# Mutating a minibinder against an erythromycin esterase family protein

The target was an erythromycin esterase family protein.

Target sequence: MGELMPEKLKKQSYAIGLYMYEGETANNMGQTYKIGTHEPGSLEHILKQAGHSYTFVDLKYWKNKKGTSWMFQPRVSLDWGMMPESMIPREQFDGLLMIDKVHPPAYIRTKP

Starting binder sequence: QNYVLALKRDPNDPNRIRERLGPRSEAGKFKEEGIVIVGPPGSLSPEDLQQVIRIAKAVLKRLQ

Structure prediction before any mutation:
């Protein structure tokens, strides 16, 4: 009971993991790079099945069952579109947002 | 460097959403914000970033 003091004065953060399926983006130094290749069963492949240009999935609403079990299990993904990592989606984020095809900023683009 | 995009309802106008973009090293400072996006939002085209922000704002409104 003492640990459950009224929450209406607390601010809730909602963490969204940002992912990219394909295309090209840029680093902090303005160098462009292509999004890496995704493994079968990866987070990005699962999100790609929705077929949208921008896919958002809340992870907090769903229960662990067929169709949503991937949210509760380790999944590989590409951090920043290039760095392989493995994590359990619901433990890392409250929602996921994937850009199907990314584009670098229009002002400065040199090949990596 | 990763970037953090934080969105929070304006305490003086709940229909207004405030935005803050900063380096990931400042992610702890955004812990009390309404929505925190983890990823490279500063590396995106203006169009992609605009869509990311639009979606995040819609999510924030639905969490009330």
């Amino acid at each position: 009971m003492g640990e459950l003091m009224p929450e209406k004065l607390k601010k809730q953060s909602y963490a969204i993991g940002l992912y990219m399926y394909e295309g090209e983006t840029a680093n902090n130094m303005g160098q462009t790079y292509k999004i890496g290749t995704h493994e079968p069963g990866s987070l990005e492949h699962i999100l790609k099945q929705a077929g949208h240009s921008y896919t958002f999935v809340d992870l907090k609403y769903w229960k662990n069952k067929k169709g949503t079990s991937w949210m509760f299990q380790p999944r590989v993904s590409l951090d920043w579109g290039m760095m392989p990592e493995s994590m359990i989606p619901r433990e890392q984020f409250d929602g996921l947002l994937m850009i199907d095809k990314v584009h670098p900023p229009a002002y400065i683009r040199t090949k990596p | 460097q990763n970037y953090v995009l934080a969105l929070k309802r304006d305490p003086n106008d709940p229909n207004r959403i405030r935005e803050r973009l900063g380096p990931r090293s400042e992610a702890g400072k955004f812990k009390e914000e309404g929505i925190v996006i983890v990823g490279p939002p500063g590396s995106l085209s203006p169009e992609d970033l605009q869509q990311v922000i639009r979606i995040a704002k819609a999510v924030l409104k639905r969490l009330q």

All structures and binding effects here are model predictions, so experiments might show something different.

## Pro40Asp + Val59Trp

Pro40Asp + Val59Trp left predicted binding about the same, so the starting design remained the template, the best design so far. Binder Val59, in the second helix, had rested against target Tyr14 and Phe56. Tryptophan kept both contacts, hydrogen-bonded to Tyr14 and reached target Asp58, while the binder's loop residue 40 stayed marginal. There was apparently room for a large ring, but added contacts did not guarantee a gain.

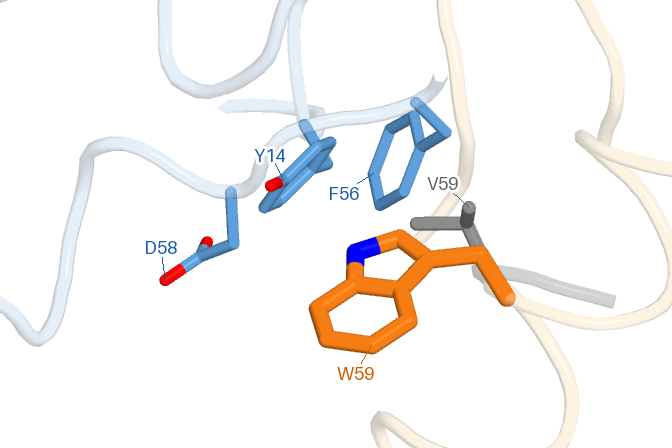
Val59Trp is shown with the old side chain gray, the new one orange, and target Tyr14, Phe56 and Asp58 blue. Throughout, dashed lines are the polar contacts of just the one model drawn; the description keeps to bonds found in a majority of the models.

## Ile35Arg + Gly39Ile + Pro46Leu

Predicted affinity fell with Ile35Arg + Gly39Ile + Pro46Leu. Ile35 lay in the binder's third strand, which paired with a target strand, and touched target Tyr14 and Ile16. Arginine bonded to the backbone of target Gln12 but left Ile16, and binder Gly34 lost its backbone bond to Tyr14. A charged side chain may suit this nonpolar spot poorly, though the other mutations, despite making little contact, could have contributed.

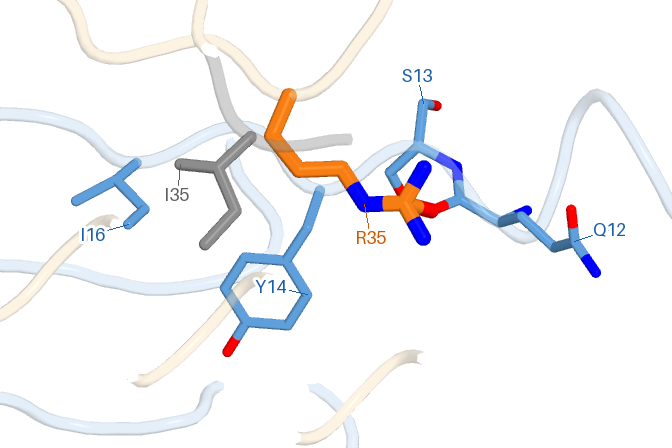
Ile35Arg is shown with target Gln12, Ser13, Tyr14 and Ile16.

## Ile37Met + Val38Phe + Gln51Ile

Predicted binding was far weaker with Ile37Met + Val38Phe + Gln51Ile. In the template's pairing strand, Ile37 had met target Ile16 and Leu18, and Val38 had met target Phe93. On the binder's helix, Gln51 had leaned against target Tyr54. The variant could not be placed reliably, so no new contacts were available to explain the loss.

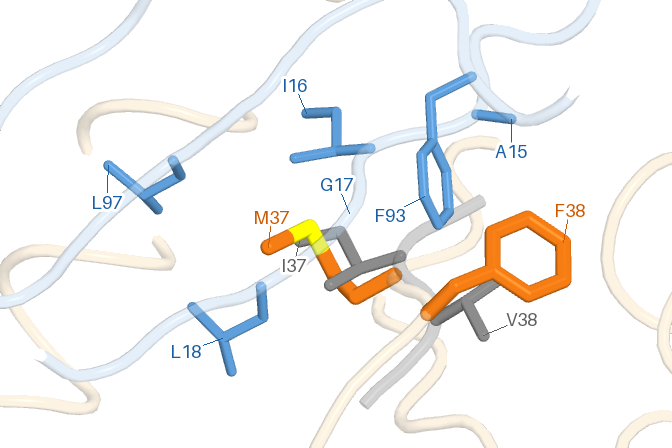
Val38Phe and Ile37Met are shown with target Ala15, Ile16, Leu18 and Phe93.

## Gln1Lys + Val52Arg

Gln1Lys + Val52Arg was predicted to diminish binding greatly. The binder's Gln1 had only grazed the target, whereas its helical Val52 had nestled against target Leu97 and Ile99. No trustworthy arrangement emerged for the variant. Forcing a long, charged arginine into that hydrophobic patch is a plausible cause, since burying a charge means stripping away its water.

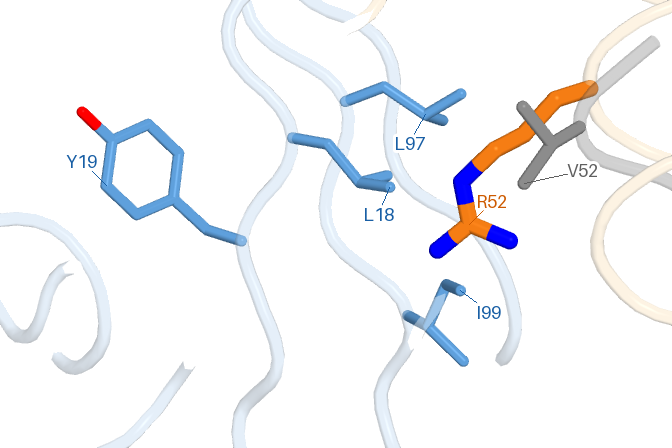
Val52Arg, laid onto the template's pose, is shown with target Leu18, Tyr19, Leu97 and Ile99.

## Gln1Met + Val36Leu + Ala56Met

With Gln1Met + Val36Leu + Ala56Met, predicted affinity fell. Binder Val36 had made backbone hydrogen bonds to target Tyr14 and Ile16, and binder Ala56 had just reached Ile16 from the helix. Methionine might have crowded the space that alanine occupied, but the variant's placement was too uncertain to tell.

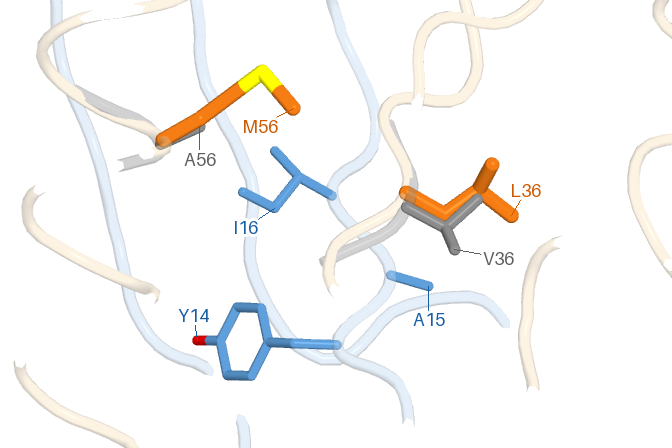
Val36Leu and Ala56Met are shown with target Tyr14, Ala15 and Ile16.

## Ile35Val + Ser43Ala

Predicted affinity rose with Ile35Val + Ser43Ala, and this variant became the template. Binder Val35 kept its contact with target Ile16 but gave up Tyr14. In the binder loop after the strand, Ala43 retained a backbone bond to target Thr25 while losing serine's hydrogen bond and packing with target Ala26. These losses do not explain the gain, and neither mutation was tested alone.

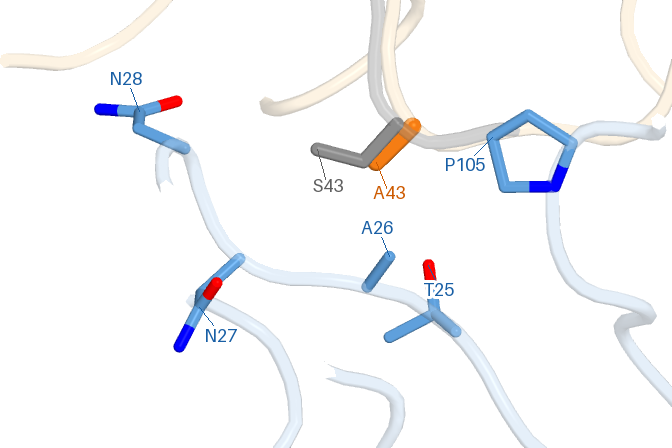
Ser43Ala is shown with target Thr25, Ala26, Asn27, Asn28 and Pro105.

## Glu33Asp + Val36Tyr

Glu33Asp + Val36Tyr made little difference to predicted binding and was not kept. Binder residue 33 remained peripheral, and binder Tyr36 made the same backbone bonds to target Tyr14 and Ile16 as valine had. Strand pairing uses main-chain atoms, which may be why a very different side chain that also favors strands was tolerated.

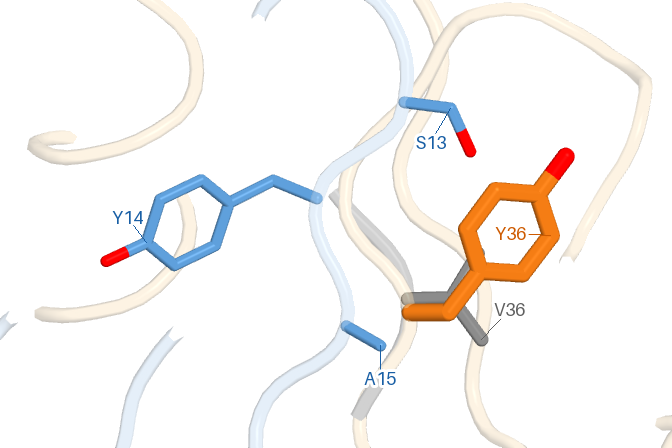
Val36Tyr is shown with target Ser13, Tyr14 and Ala15.

## Glu33Gly + Val38Tyr + Gln51Lys

Glu33Gly + Val38Tyr + Gln51Lys was predicted to boost binding, and all three mutations entered the template. Binder Gly33 formed a new backbone bond with target Gln12, perhaps helped by glycine's flexibility. Binder Tyr38 preserved the strand pairing and the contact with target Phe93 while adding target Ala15. Lysine lay against target Tyr54 as glutamine had. Together, the additions seem to have outweighed the loss of hydrogen bonds to target His103.

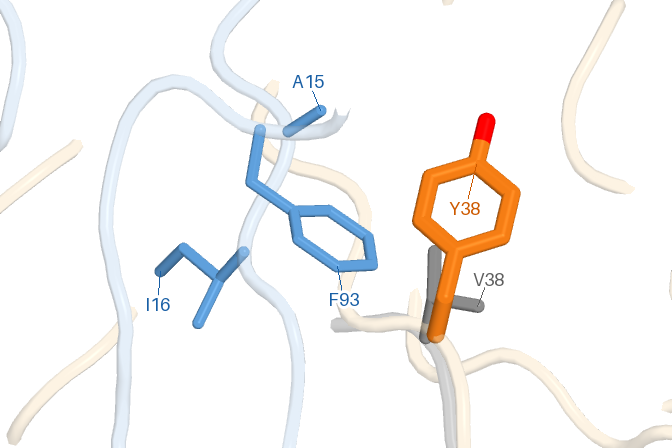
Val38Tyr is shown with target Ala15, Ile16 and Phe93.

## Gly39Ile + Pro46Asp

Predicted binding was weaker with Gly39Ile + Pro46Asp. Neither new side chain engaged the target much, but neighboring binder Tyr38 lost its backbone bonds to target Ile16 and Leu18 and its contact with Ala15. Glycine may let the chain turn out of the strand in a way isoleucine cannot. Both variants carrying Gly39Ile fared worse, although both also replaced Pro46.

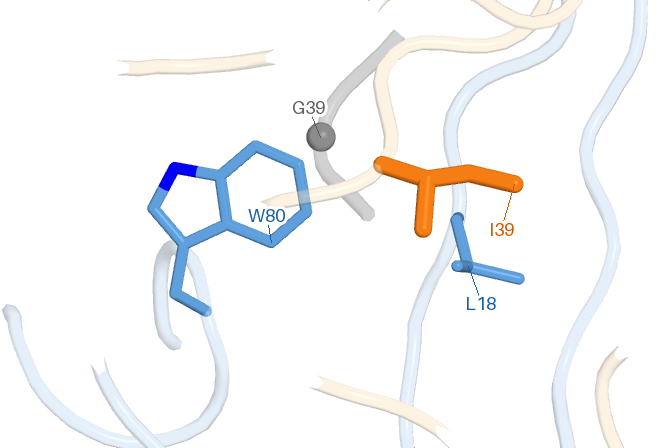
Gly39Ile is shown with target Leu18 and Trp80, the old binder laid onto the new pose.

## Ile37Pro + Pro41Thr

Predicted affinity fell sharply with Ile37Pro + Pro41Thr. Binder Ile37 had covered target Ile16 and Leu18, while the binder's Pro41 had only brushed Leu18. No dependable structure of the new complex was obtained. Proline lacks a backbone amide hydrogen and restricts the chain's angles, so it probably distorted the pairing strand.

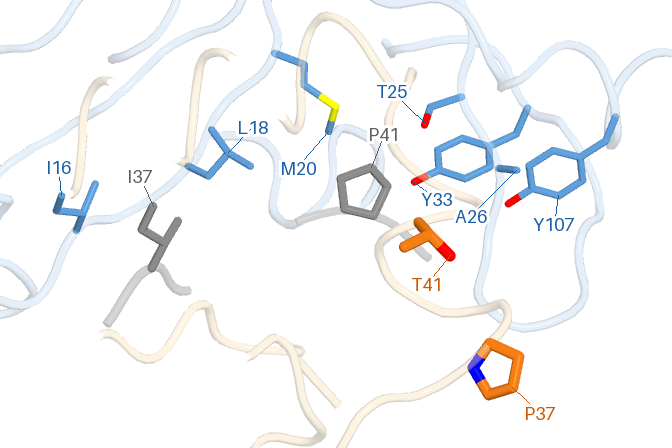
Pro41Thr and Ile37Pro, laid onto the template's pose, are shown with target residues including Ile16, Leu18 and Met20.

## Tyr38Asn + Ser45Asp + Arg62Tyr

Tyr38Asn + Ser45Asp + Arg62Tyr gave much weaker predicted binding. Binder Asn38 kept the backbone bonds and still touched target Phe93, but no longer met target Ala15. In the binder's loop, Asp45 gained a backbone bond with target His103, and its helical residue 62 remained out of steady contact. A small polar amide was probably a poor substitute for a ring over this nonpolar surface.

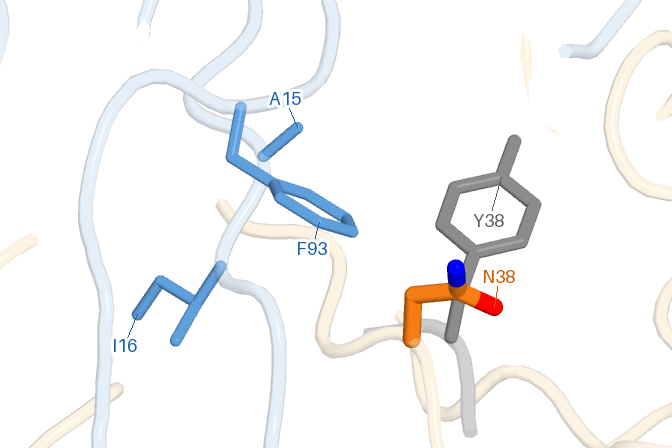
Tyr38Asn is shown with target Ala15, Ile16 and Phe93.

## Tyr38Phe + Ile55Val

Predicted affinity held roughly steady with Tyr38Phe + Ile55Val, leaving the template unchanged. Phenylalanine reproduced tyrosine's contacts with target Ala15 and Phe93, suggesting that the ring mattered more than the hydroxyl. It also made phenylalanine a less likely culprit in the earlier Ile37Met + Val38Phe + Gln51Ile variant. On the binder's helix, Val55 still reached target Phe56 and Leu97.

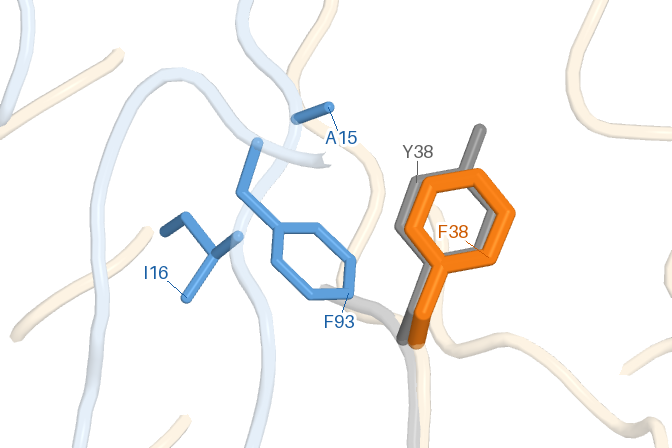
Tyr38Phe is shown with target Ala15, Ile16 and Phe93.

## Leu21Ile + Tyr38Ile + Gly42Tyr

Leu21Ile + Tyr38Ile + Gly42Tyr was predicted to diminish binding. Binder residue 21 had no lasting contact, and binder Tyr42 only skimmed target Pro105. Isoleucine at 38 kept the strand bonds and the contact with target Phe93 but, like asparagine, missed target Ala15. Hydrophobic character alone may therefore not replace the reach of an aromatic ring.

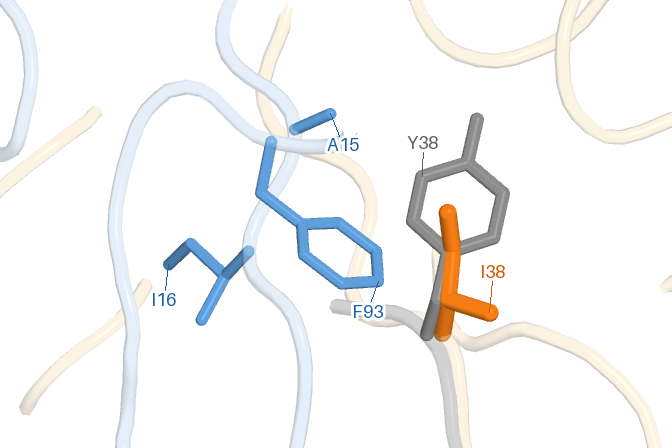
Tyr38Ile is shown with target Ala15, Ile16 and Phe93.

## Pro41Ala + Ala43Val + Asp48Ser

With Pro41Ala + Ala43Val + Asp48Ser, predicted binding was essentially unchanged, and the template stayed. Binder residue 41 remained marginal, and binder Val43 traded a backbone bond to target Thr25 for contact with Ala26. On the binder's helix, Ser48 lost aspartate's contact with target Ile99 but kept the hydrogen bond to target Tyr54, so a negative charge seemed dispensable there.

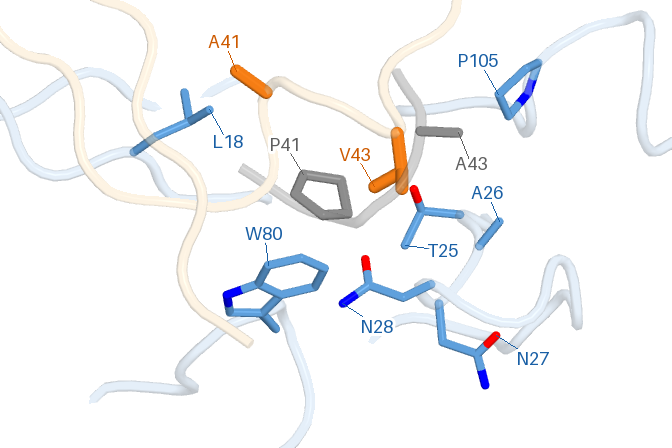
Ala43Val and Pro41Ala are shown with target residues including Leu18, Thr25 and Ala26.

## Tyr3Leu + Val36Ala + Pro41Thr

A large fall in predicted affinity followed Tyr3Leu + Val36Ala + Pro41Thr. The contacts hardly account for it: binder residue 3 lost only a faint touch on target Asn28, and binder Ala36 kept its backbone bonds. Alanine favors strands less than valine or tyrosine and may have loosened the fold. Pro41Thr, however, had also appeared in an earlier steep loss.

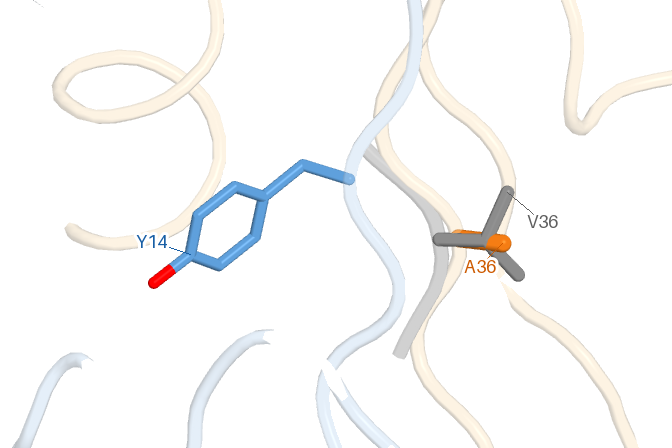
Val36Ala is shown with target Tyr14.

## Tyr38Glu + Lys51Leu + Arg62Phe

Predicted binding was far weaker for Tyr38Glu + Lys51Leu + Arg62Phe. Binder Leu51 still lay against target Tyr54, and binder Phe62 made no stable contact. Glutamate at 38 maintained the pairing but lost target Ala15 and brought a charge beside target Phe93. As with asparagine, polarity in place of the ring is a likely, though unisolated, cause.

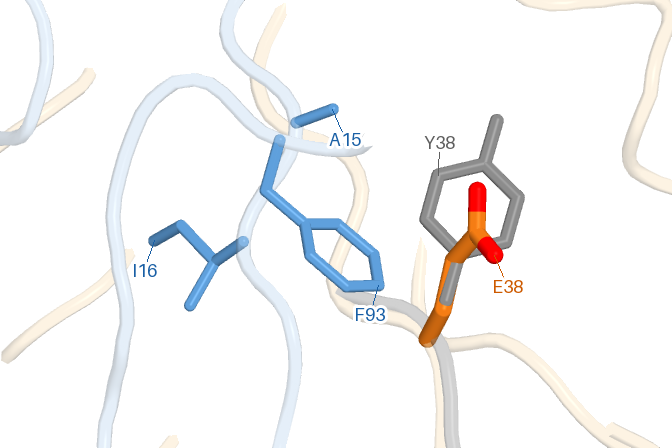
Tyr38Glu is shown with target Ala15, Ile16 and Phe93.

## Phe30Asn + Glu32Lys

Phe30Asn + Glu32Lys was predicted to diminish binding severely. Before and after, these binder positions only grazed target Ser13 and Gln12, so direct contacts offer no explanation. Phe30, in the first helix, may have supported the binder's own fold, or the charge reversal at 32 may have been unfavorable.

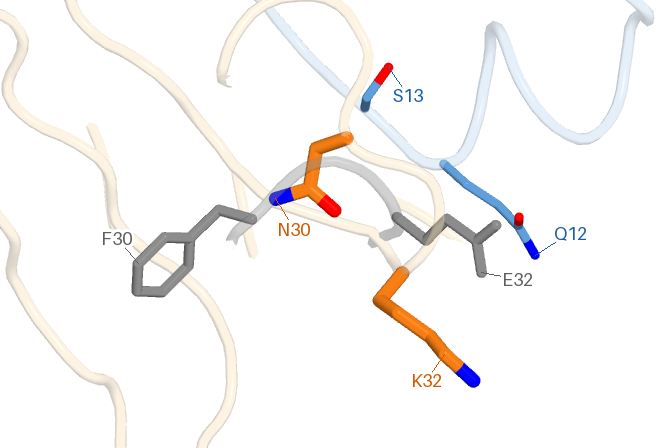
Glu32Lys and Phe30Asn are shown with target Gln12 and Ser13.

## Phe30Tyr + Ile37Val + Gly42Gln

Predicted binding was stronger with Phe30Tyr + Ile37Val + Gly42Gln, which became the template. Binder Tyr30 remained aromatic without steadily touching the target, and binder Val37 still covered target Ile16 and Leu18. In the binder's loop, Gln42 hydrogen-bonded to target Asn28, where glycine had made no lasting contact. That bond is an appealing explanation, but the three mutations were only tested together.

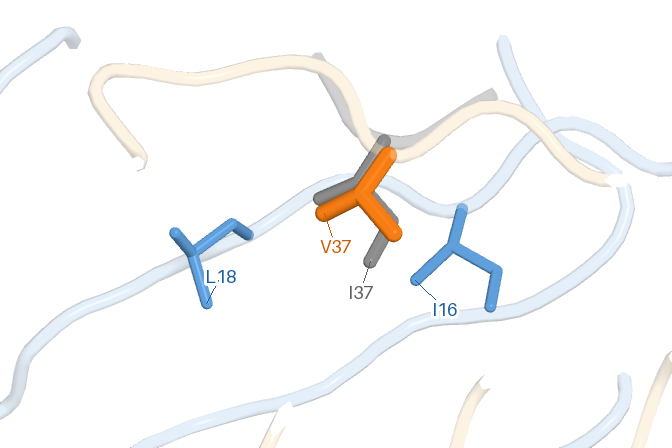
Ile37Val is shown with target Ile16 and Leu18.

## Gly33Glu + Gly34Lys + Asp48Glu

Predicted affinity fell steeply with Gly33Glu + Gly34Lys + Asp48Glu. Binder Lys34 kept its backbone bond to target Tyr14, but binder residues 33 and 31 lost theirs to target Gln12 and Ser13. The longer Glu48 of the binder left target Tyr54 and Ile99 for Val102 and His103. Removing the loop's glycines, losing the Tyr54 bond, or both could have been responsible.

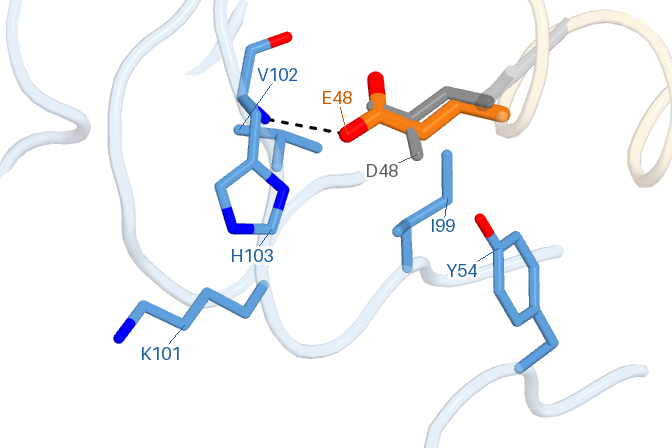
Asp48Glu is shown with target Tyr54, Ile99, Val102 and His103.

## The final design

The best design carried Phe30Tyr + Glu33Gly + Ile35Val + Ile37Val + Val38Tyr + Gly42Gln + Ser43Ala + Gln51Lys. Its predicted binding was far stronger than that of the starting design, and its interface was modelled with confidence.

Final binder sequence: QNYVLALKRDPNDPNRIRERLGPRSEAGKYKEGGVVVYGPPQALSPEDLQKVIRIAKAVLKRLQ

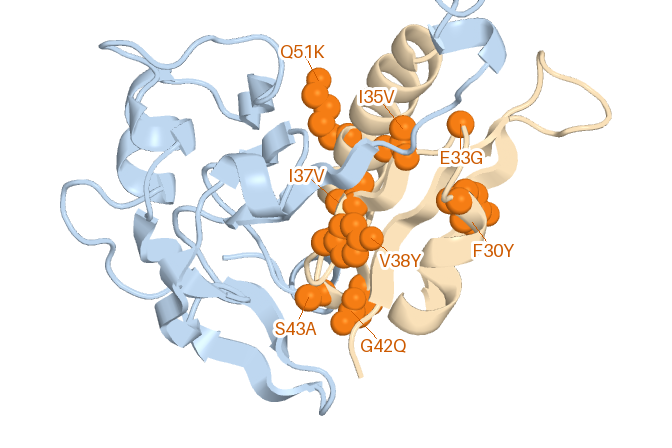
The final complex is shown with the target pale blue, the binder pale orange, and side chains that differ from the start as orange spheres.

## What this target wants from a binder

The predictions favor backbone pairing between binder residues 33 to 38 and the target stretch from Gln12 to Leu18. Along it, they favor valine or isoleucine at binder positions 35 and 37, over the target's Ile16 and Leu18 patch, and an aromatic ring at 38, against target Ala15 and Phe93. Binder position 36 accepted valine or tyrosine, and glycines at 33, 34 and 39 appear worth keeping.

Beside the strand, the favored designs place nonpolar binder residues 44, 52, 55, 59 and 63 across target Ile99, Leu97, Phe56 and Tyr14. Hydrogen-bonding side chains suit binder position 42, near target Asn28, and position 48, where a short one reaches target Tyr54.

Because mutations always came in groups, the warnings are inferences. The predictions argue against arginine at binder positions 35 or 52, proline in the pairing strand, small polar or charged residues at 38, and loss of the ring at 30. They also discourage chasing bonds to target His103 at the expense of the strand's contacts, since several variants gained such bonds while predicted affinity fell.